Reading the interface between a minibinder and a PDZ domain

A phenylalanine on a loop near the start of the target chain meets a cluster of aromatic side chains from the starting binder. The target is a PDZ domain-containing protein from Flavobacteriales, possibly just one domain of it, and the binder is an 86-residue miniprotein with three helices. All structures here are models, and every effect on binding is predicted from them rather than measured.

Target sequence: MNNELPQFKVTLGIMPNYADTKDGMLIDGVSENRPAALAGIRAGDVLTRIGSCEVTEIYSYMNCLSKVNPGDELPITVLRDGEELTVNVKF

Starting binder: SDDEEFRRFVKKIGRVKPIAEAAENNAEGDEKKRARLVLKVIRKFLKLLEEGDEDDPETRRRAMRLAYVIMFLFFEFLEVAEDDDN

Co-folded model of the target and the binder:
């Protein structure tokens, strides 16, 4: 039993920015043909919510993502150009 | 304990680092980019340990948070590396 940290079962296919932020996690890049890209998420978006889980920075992002299972379909909210955008993401 | 958990992460990072280095040198595309990100955070982790006092609770807490990020980023790296079989 080596796993005292949350299990990671899925990915969005993004390059998270690990800078110390407070109001969401900046997305530095998006890999093609992975859940984020297919849902229309783009580099420069600021991730603020995965389903009902709030994302404020990389640690909360990791915690939110640890709760997602393969095959889940969830609304994900980002800020783009100062505007909230919610897209449906299939994991 | 906190000390035992810290030592486990240091060992895991020691195993992760050469794998990420090989990918940074030899891979292309997303795999290479993710390997570079893993290494960037590893360098920050090692610098914190070199410049900080490992017995200082704040230094230890910051190091543990970086270690957690490294392991997550490495998990993402592994997933991309498996897709190279496509």
């Amino acid at each position: 039993m080596n796993n005292e940290l949350p299990q990671f079962k899925v990915t969005l296919g993004i390059m998270p920015n690990y800078a110390d932020t407070k109001d969401g996690m900046l997305i530095d890049g998006v890999s093609e043909n992975r859940p984020a890209a297919l849902a229309g998420i783009r580099a420069g978006d600021v991730l603020t919510r995965i389903g009902s889980c709030e994302v404020t920075e990389i640690y909360s992002y990791m915690n939110c993502l640890s709760k997602v299972n393969p095959g889940d379909e969830l609304p994900i909210t980002v800020l783009r150009d100062g505007e909230e955008l919610t897209v449906n993401v299939k994991f | 304990s906190d000390d035992e958990e810290f030592r486990r992460f240091v060992k895991k990072i020691g195993r992760v680092k050469p794998i990420a280095e090989a990918a940074e040198n030899n891979a292309e595309g997303d795999e290479k980019k993710r390997a570079r990100l893993v290494l960037k955070v590893i360098r920050k982790f090692l610098k914190l340990l070199e410049e900080g006092d490992e017995d200082d609770p704040e230094t230890r807490r910051r190091a543990m948070r970086l270690a957690y990020v490294i392991m997550f980023l490495f998990f993402e790296f592994l997933e991309v590396a498996e897709d190279d079989d496509n």

Each mutant is compared with the parent sequence, meaning the best design so far. Target residues are always labelled as such; all others belong to the binder.

The first mutant combines Glu5→Leu in helix 1 with Met71→Leu in helix 3. Neither original residue touches the target steadily. Is this variant predicted to bind worse?

Result: No, better, and both replacements enter the parent sequence. Leu5 rests against target Leu5 and Leu71 against target Pro6, while Arg8 and Phe9 gain contacts with the same stretch. Leucine's greasy side chain probably suits this nonpolar patch.

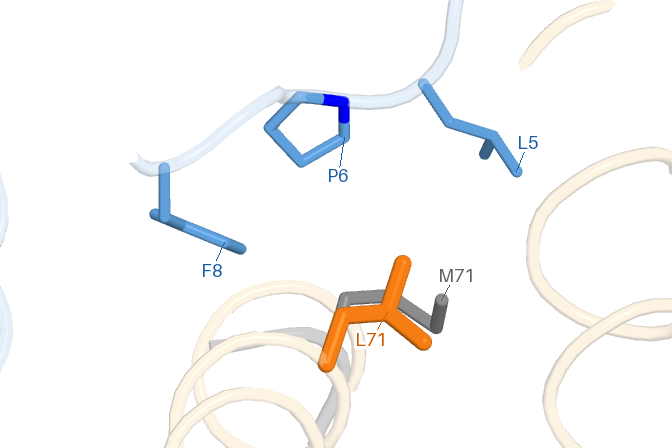
Met71→Leu beside target Leu5, Pro6 and Phe8, with the old side chain gray, the new one orange and target residues blue. Throughout, dashed lines are the polar contacts of just the one model drawn; some don't hold up in repeat predictions, and the text doesn't count them.

Arg8 in helix 1 lies against target Leu5, and Val41 in helix 2 against target Tyr18. Do Arg8→Val and Val41→Phe reduce the binder's predicted hold?

Result: Yes, greatly. The model finds no reliable placement for the binder. Valine may lack the reach of arginine, or phenylalanine may crowd target Tyr18, but neither idea can be checked without a pose.

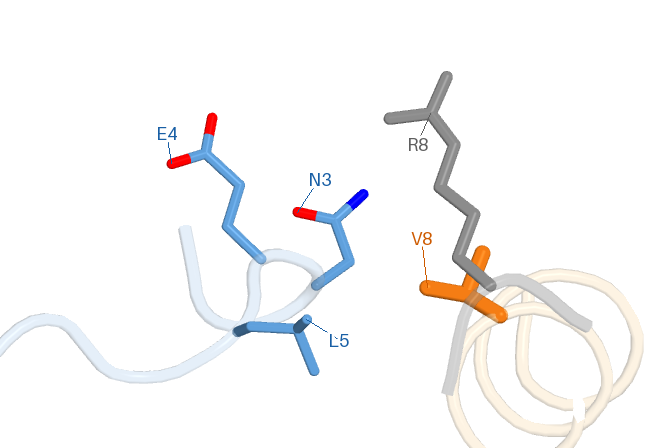
Arg8→Val with target Asn3, Glu4 and Leu5.

Leu71 touches target Pro6, while Glu79 in helix 3 hydrogen-bonds to target Thr11 and forms a salt bridge with target Arg34. How do Leu71→Met and Glu79→Asp alter recognition of the target?

Result: Predicted recognition worsens sharply. Neither new residue keeps a steady contact, Asp30 loses its hydrogen bond to target Ser31, and Tyr68 leaves target Phe8. Aspartate is probably too short here, and flexible methionine may settle less readily than leucine.

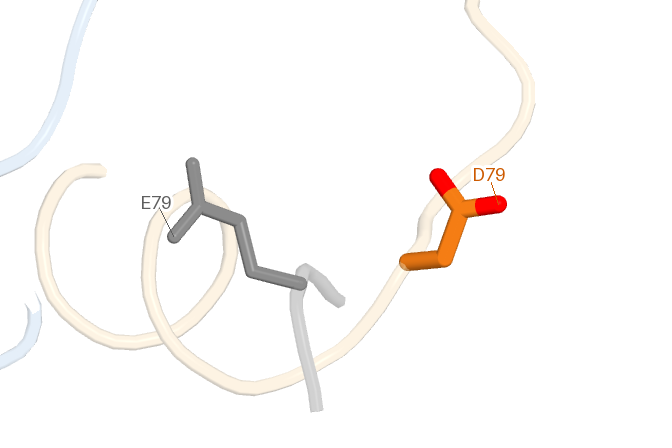
Glu79→Asp, with the old binder laid onto the new pose and no target residue close enough to draw.

In helix 3, Phe75 covers target Phe8 and Thr11, and Asp83 only grazes target Arg34. Is predicted binding worse or better with Phe75→Arg and Asp83→Asn?

Result: Worse. Arg75 merely brushes target Phe8, Asn83 stays marginal, and Arg8, Phe9 and Val69 each lose a contact. A charged chain is probably a poor substitute for the flat ring, although Asn83 may contribute.

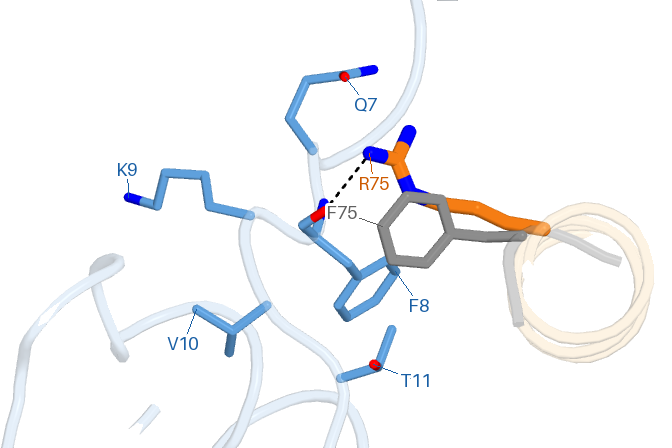
Phe75→Arg with target Phe8, Lys9, Val10 and Thr11.

Next to Phe75 and its contacts with target Phe8 and Thr11, Glu76 also leans on target Thr11. Is the variant with Phe75→Ile and Glu76→Tyr expected to bind worse?

Result: Yes, far worse, with no trustworthy pose. Isoleucine keeps the nonpolar character but not the ring, and tyrosine trades a charge for bulk. Either could spoil the fit.

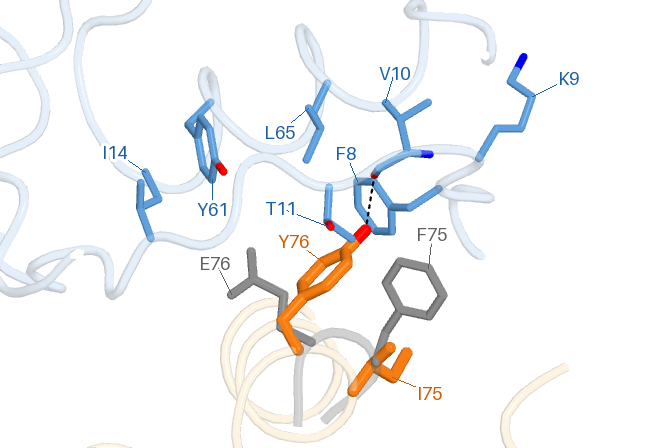
Phe75→Ile and Glu76→Tyr with target Phe8, Val10, Thr11 and Tyr61.

Glu76 rests on target Thr11, while Glu79 supplies the hydrogen bond to that residue and the salt bridge to target Arg34. Do Glu76→Asp and Glu79→Gln loosen the modelled hold?

Result: No, it becomes firmer, and both replacements are kept. Asp76 takes over the hydrogen bond and the salt bridge, leaving Gln79 only faintly in touch. Phe72 now reaches target Thr11, and Phe75 reaches target Lys9 and Val10. The shorter acid may let helix 3 sit more snugly while still supplying the charge.

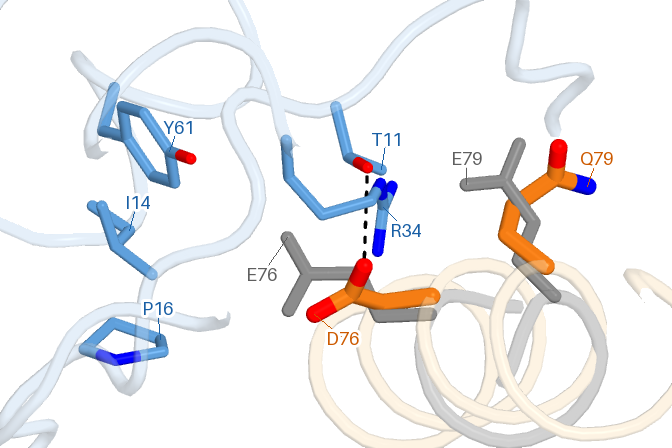
Glu76→Asp and Glu79→Gln with target Thr11, Ile14 and Arg34.

Phe9 in helix 1 spans target Leu5 and Pro6, and Arg65 in helix 3 lies along target Tyr59. What do Phe9→Leu and Arg65→Trp do to recognition?

Result: It is predicted to worsen greatly. Trp65 still meets target Tyr59, but Leu9 retains only target Leu5. Ser1, Lys12 and Tyr68 also lose contacts, despite a new salt bridge from Asp83 to target Arg34. Leucine may be too small to cover the proline, though the tryptophan could share responsibility.

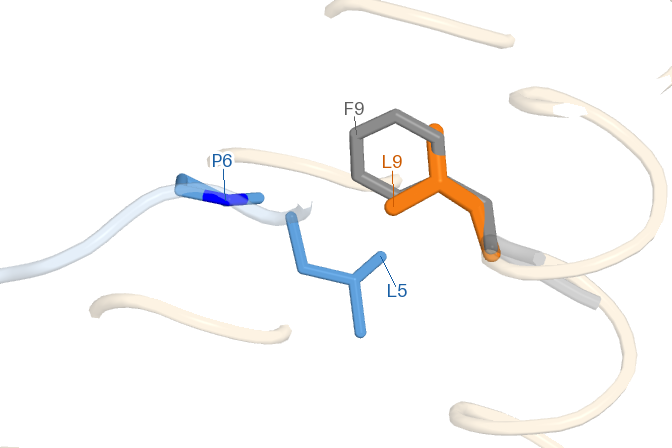
Phe9→Leu with target Leu5 and Pro6.

Asp30 in helix 2 hydrogen-bonds to target Ser31, and Asp76 engages target Thr11 and Arg34. Is computed binding worse or better with Asp30→Asn and Asp76→Thr?

Result: Far worse, and the binder cannot be placed with confidence. Both replacements remove a negative charge, and threonine cannot form the salt bridge. That is a plausible cause, but no contacts are available to confirm it.

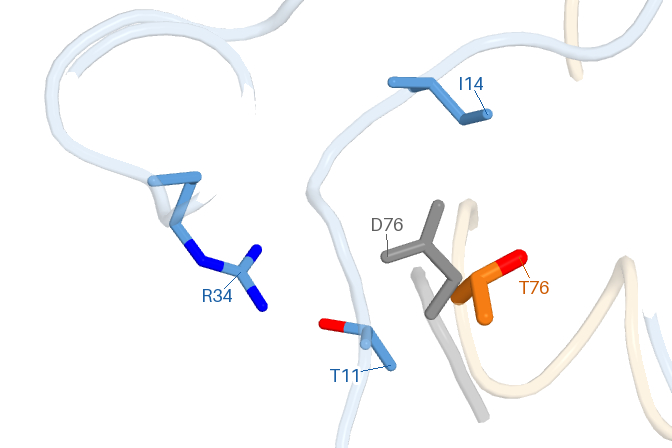
Asp76→Thr with target Thr11, Ile14 and Arg34.

Lys33 in helix 2 just brushes target Met15, and Leu66 in helix 3 does the same to target Tyr59. Is the variant with Lys33→Ala and Leu66→Met predicted to bind worse?

Result: No, about equally, so the parent sequence stays. Ala33 grazes target Met15 and Met66 grazes target Tyr18. Both positions seem too peripheral to matter much.

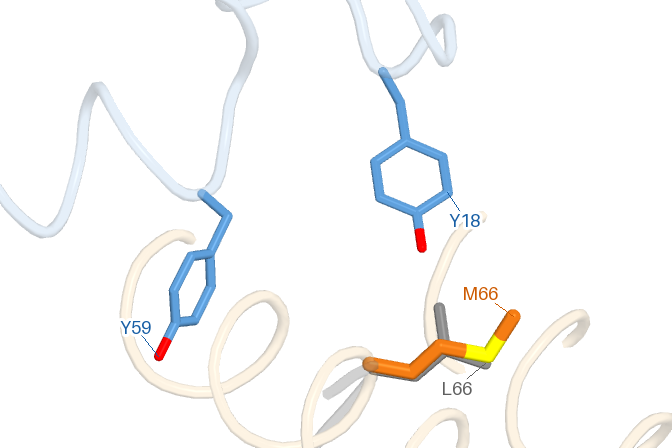
Leu66→Met with target Tyr18 and Tyr59.

Lys12 in helix 1 touches target Leu5. The binder's Arg34, in helix 2, lies against target Met15 and hydrogen-bonds to target Ser31 and the backbone of target Ile14, close to the target's own Arg34. Do Lys12→Glu and Arg34→His weaken the predicted hold?

Result: No, it tightens, and both are carried forward. Glu12 still touches target Leu5. His34 gives up the backbone bond but keeps target Met15 and Ser31. Asp30 shifts its hydrogen bond to the backbone of target Glu32, and Lys33 settles against target Met15. Largely neutral histidine probably relieves repulsion between the arginines, though Glu12 may also help.

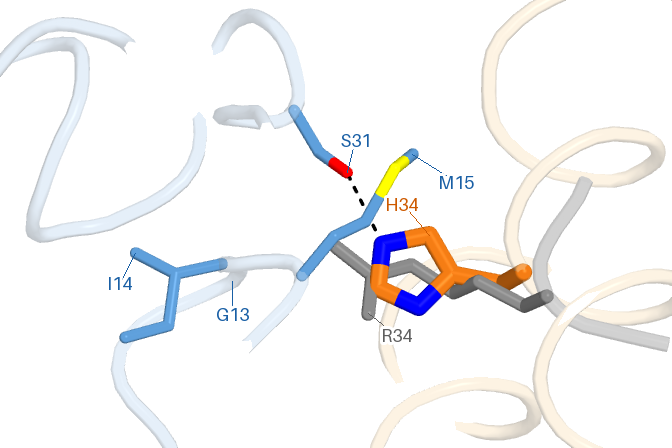
Arg34→His with target Gly13, Ile14, Met15 and Ser31.

Glu4 in helix 1 hydrogen-bonds to target Asn3. Phe72 in helix 3 nestles among target Phe8, Thr11, Tyr61, Met62 and Leu65. How is recognition affected by Glu4→Ile and Phe72→Lys?

Result: Predicted recognition falls steeply. Ile4 has no steady contact, and Lys72 keeps only target Phe8 and Met62. Asp76 loses its salt bridge, while Gln79 and Asp83 bond to target Arg34 instead. A charge in this largely hydrophobic pocket is the likelier culprit, though it is not tested alone.

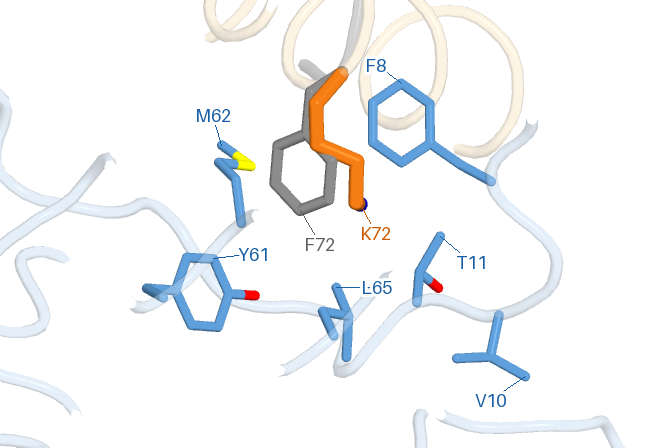
Phe72→Lys with target Phe8, Thr11, Tyr61, Met62 and Leu65.

Arg8 now hydrogen-bonds to the backbone of target Asn3 and touches target Leu5, while Phe9 covers target Leu5 and Pro6. Is expected binding worse or better with Arg8→Tyr and Phe9→Trp?

Result: Much worse. Tyr8 makes no lasting contact, Trp9 misses target Pro6, and Glu12 and Leu71 lose their partners. The bulkier rings may displace the target's loop.

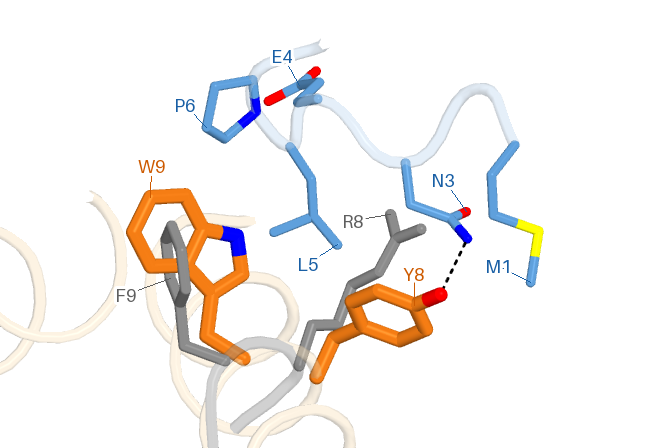
Arg8→Tyr and Phe9→Trp with target Asn3, Leu5 and Pro6.

Asp30 touches target Ser31 and bonds to the backbone of target Glu32, and Asp76 links target Thr11 and Arg34. Is the variant with Asp30→Ala and Asp76→Asn predicted to bind worse?

Result: Yes, worse. Ala30 scarcely reaches target Ser31. Asn76 still touches target Thr11 but makes neither the hydrogen bond nor the salt bridge, and Lys33 and Phe72 lose contacts, although Gln79 gains a hydrogen bond to target Arg34. Asparagine is nearly the shape of aspartate, which hints that charge matters at position 76.

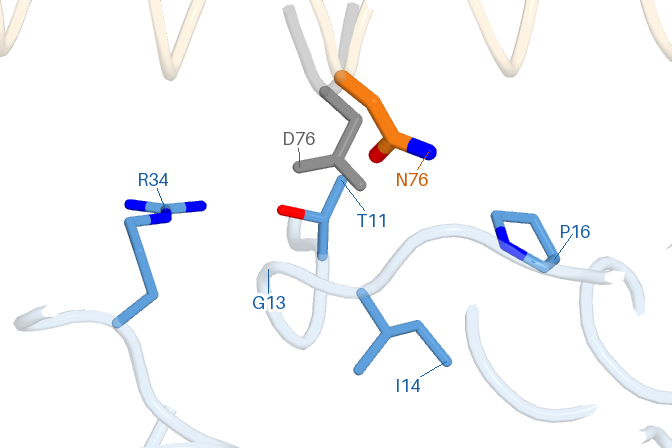
Asp76→Asn with target Thr11, Gly13 and Arg34.

The binder's Leu5 now rests against target Asn3, and Leu71 against target Pro6 and Phe8. Do Leu5→Asp and Leu71→Ile reduce the computed hold?

Result: Yes, severely. Asp5 only skims target Asn2 and Ile71 only skims target Pro6, while Glu12 and Phe72 lose contacts. Aspartate offers little nonpolar surface, and isoleucine, which branches closer to the backbone, may not reach as leucine does.

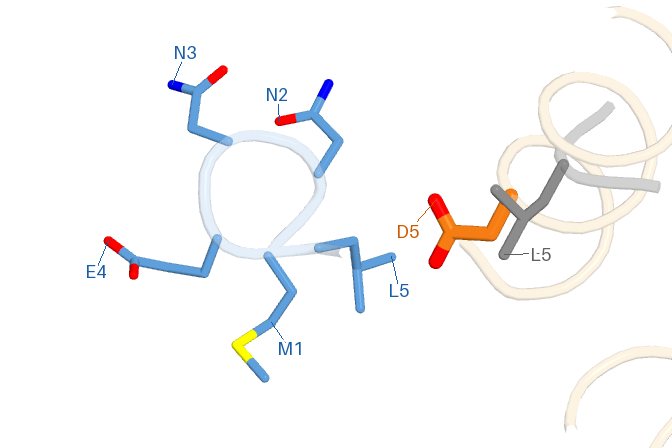
Leu5→Asp with target Asn2, Asn3 and Leu5.

Glu4 hydrogen-bonds to target Asn3, and Asp30 meets target Ser31 and the backbone of target Glu32. How do Glu4→Arg and Asp30→Gly change recognition?

Result: It worsens in the prediction. Arg4 finds no steady partner, and Gly30 is only faintly in contact with target Met15 and Ser31. Losing the hydrogen bonds probably costs something, and glycine may also loosen helix 2.

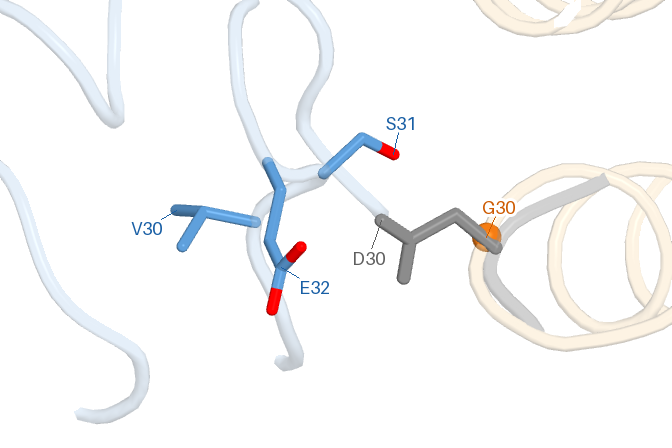
Asp30→Gly with target Val30, Ser31 and Glu32.

Asp30 sits against target Ser31 and bonds to the backbone of target Glu32, while Leu37, further along helix 2, touches target Met15. Is modelled binding worse or better with Asp30→Glu and Leu37→Phe?

Result: Far worse. Glu30 loses the backbone bond and presses its charge close to target Glu32, and Leu71 leaves target Phe8. Phe37 adds target Pro16, and Lys33, Arg65 and Asp76 gain hydrogen bonds, so new contacts alone are no guarantee. The longer acid may be repelled, but the contacts do not fully explain so large a drop.

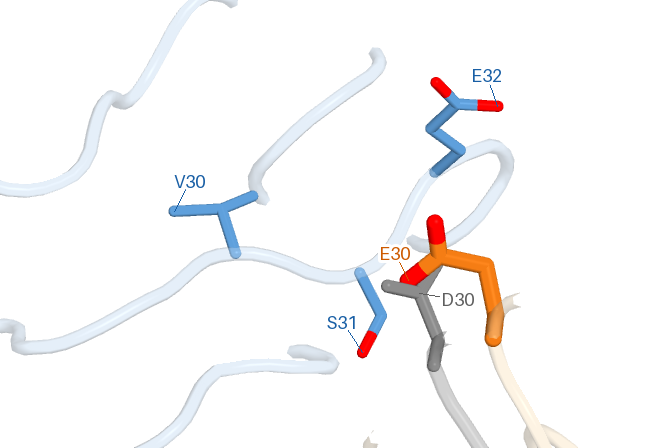
Asp30→Glu with target Val30, Ser31 and Glu32.

Lys33 lies against target Met15, and Asp84, at the end of helix 3, has no regular target partner. Is the variant with Lys33→Arg and Asp84→Asn expected to bind worse?

Result: No, about the same, and neither is adopted. Arg33 keeps the contact and Asn84 makes none. Glu4 leans on target Asn3 and Leu37 reaches target Tyr18, with no evident benefit. As with alanine earlier, position 33 appears tolerant.

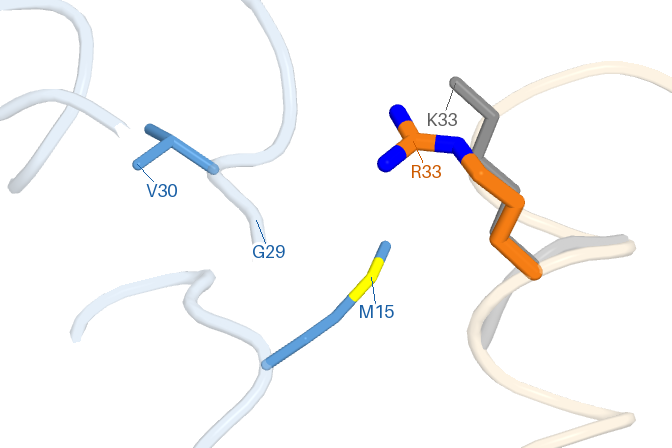
Lys33→Arg with target Met15, Gly29 and Val30.

Phe9 covers target Leu5 and Pro6, while Leu46 in helix 2 has no steady contact with the target. Do Phe9→Tyr and Leu46→Asp lessen the predicted hold?

Result: No, it grows firmer, and both are kept. Tyr9 preserves the ring's contacts, which leucine and tryptophan do not, and Asp46 stays off the interface. Arg65 gains a hydrogen bond to target Tyr59 through its backbone. The contacts do not reveal which replacement helps.

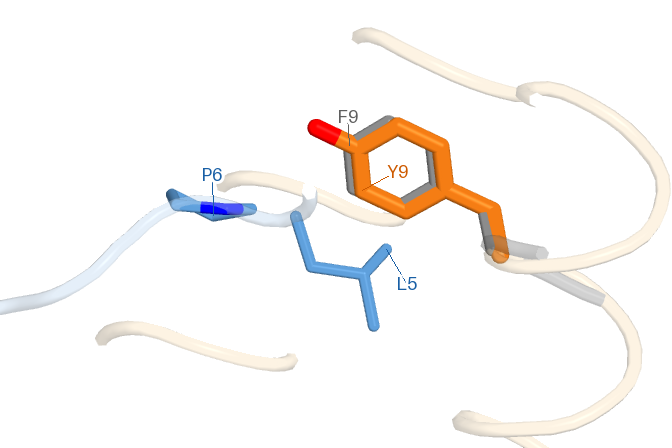
Phe9→Tyr with target Leu5 and Pro6.

This mutant is the best overall, predicted to bind far better than the starting design and with a confidently modelled interface. It carries Glu5→Leu, Phe9→Tyr, Lys12→Glu, Arg34→His, Leu46→Asp, Met71→Leu, Glu76→Asp and Glu79→Gln.

Final binder: SDDELFRRYVKEIGRVKPIAEAAENNAEGDEKKHARLVLKVIRKFDKLLEEGDEDDPETRRRAMRLAYVILFLFFDFLQVAEDDDN

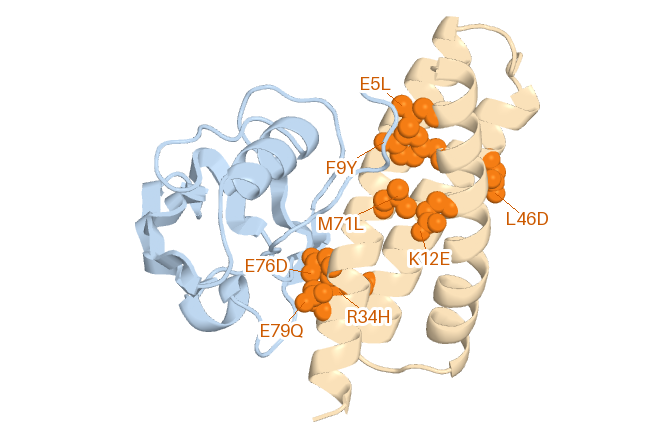
The whole final complex, with the target pale blue, the binder pale orange and side chains that differ from the start as orange spheres.

Because replacements come in pairs, the lessons for single positions are inferences. The predictions favor an aromatic core on helix 3: Phe72 in the pocket around target Phe8, Tyr61, Met62 and Leu65, flanked by Tyr68, with Phe75 along target Phe8 to Thr11. Beside it they favor a short acid, Asp76, joining target Thr11 and Arg34. The target's loop from Asn3 to Phe8 is best served by leucines at 5 and 71, Arg8, and a ring the size of phenylalanine or tyrosine at 9. On helix 2, the preferred residues are Asp30 at target Ser31 and Glu32, and His34 against target Met15. Position 33 is forgiving.

The predictions argue against positive charges at 72 or 75, a neutral residue at 76, and smaller or bulkier side chains at 9. They also discourage a longer acid beside target Glu32 and an arginine at binder position 34, close to the target's own Arg34.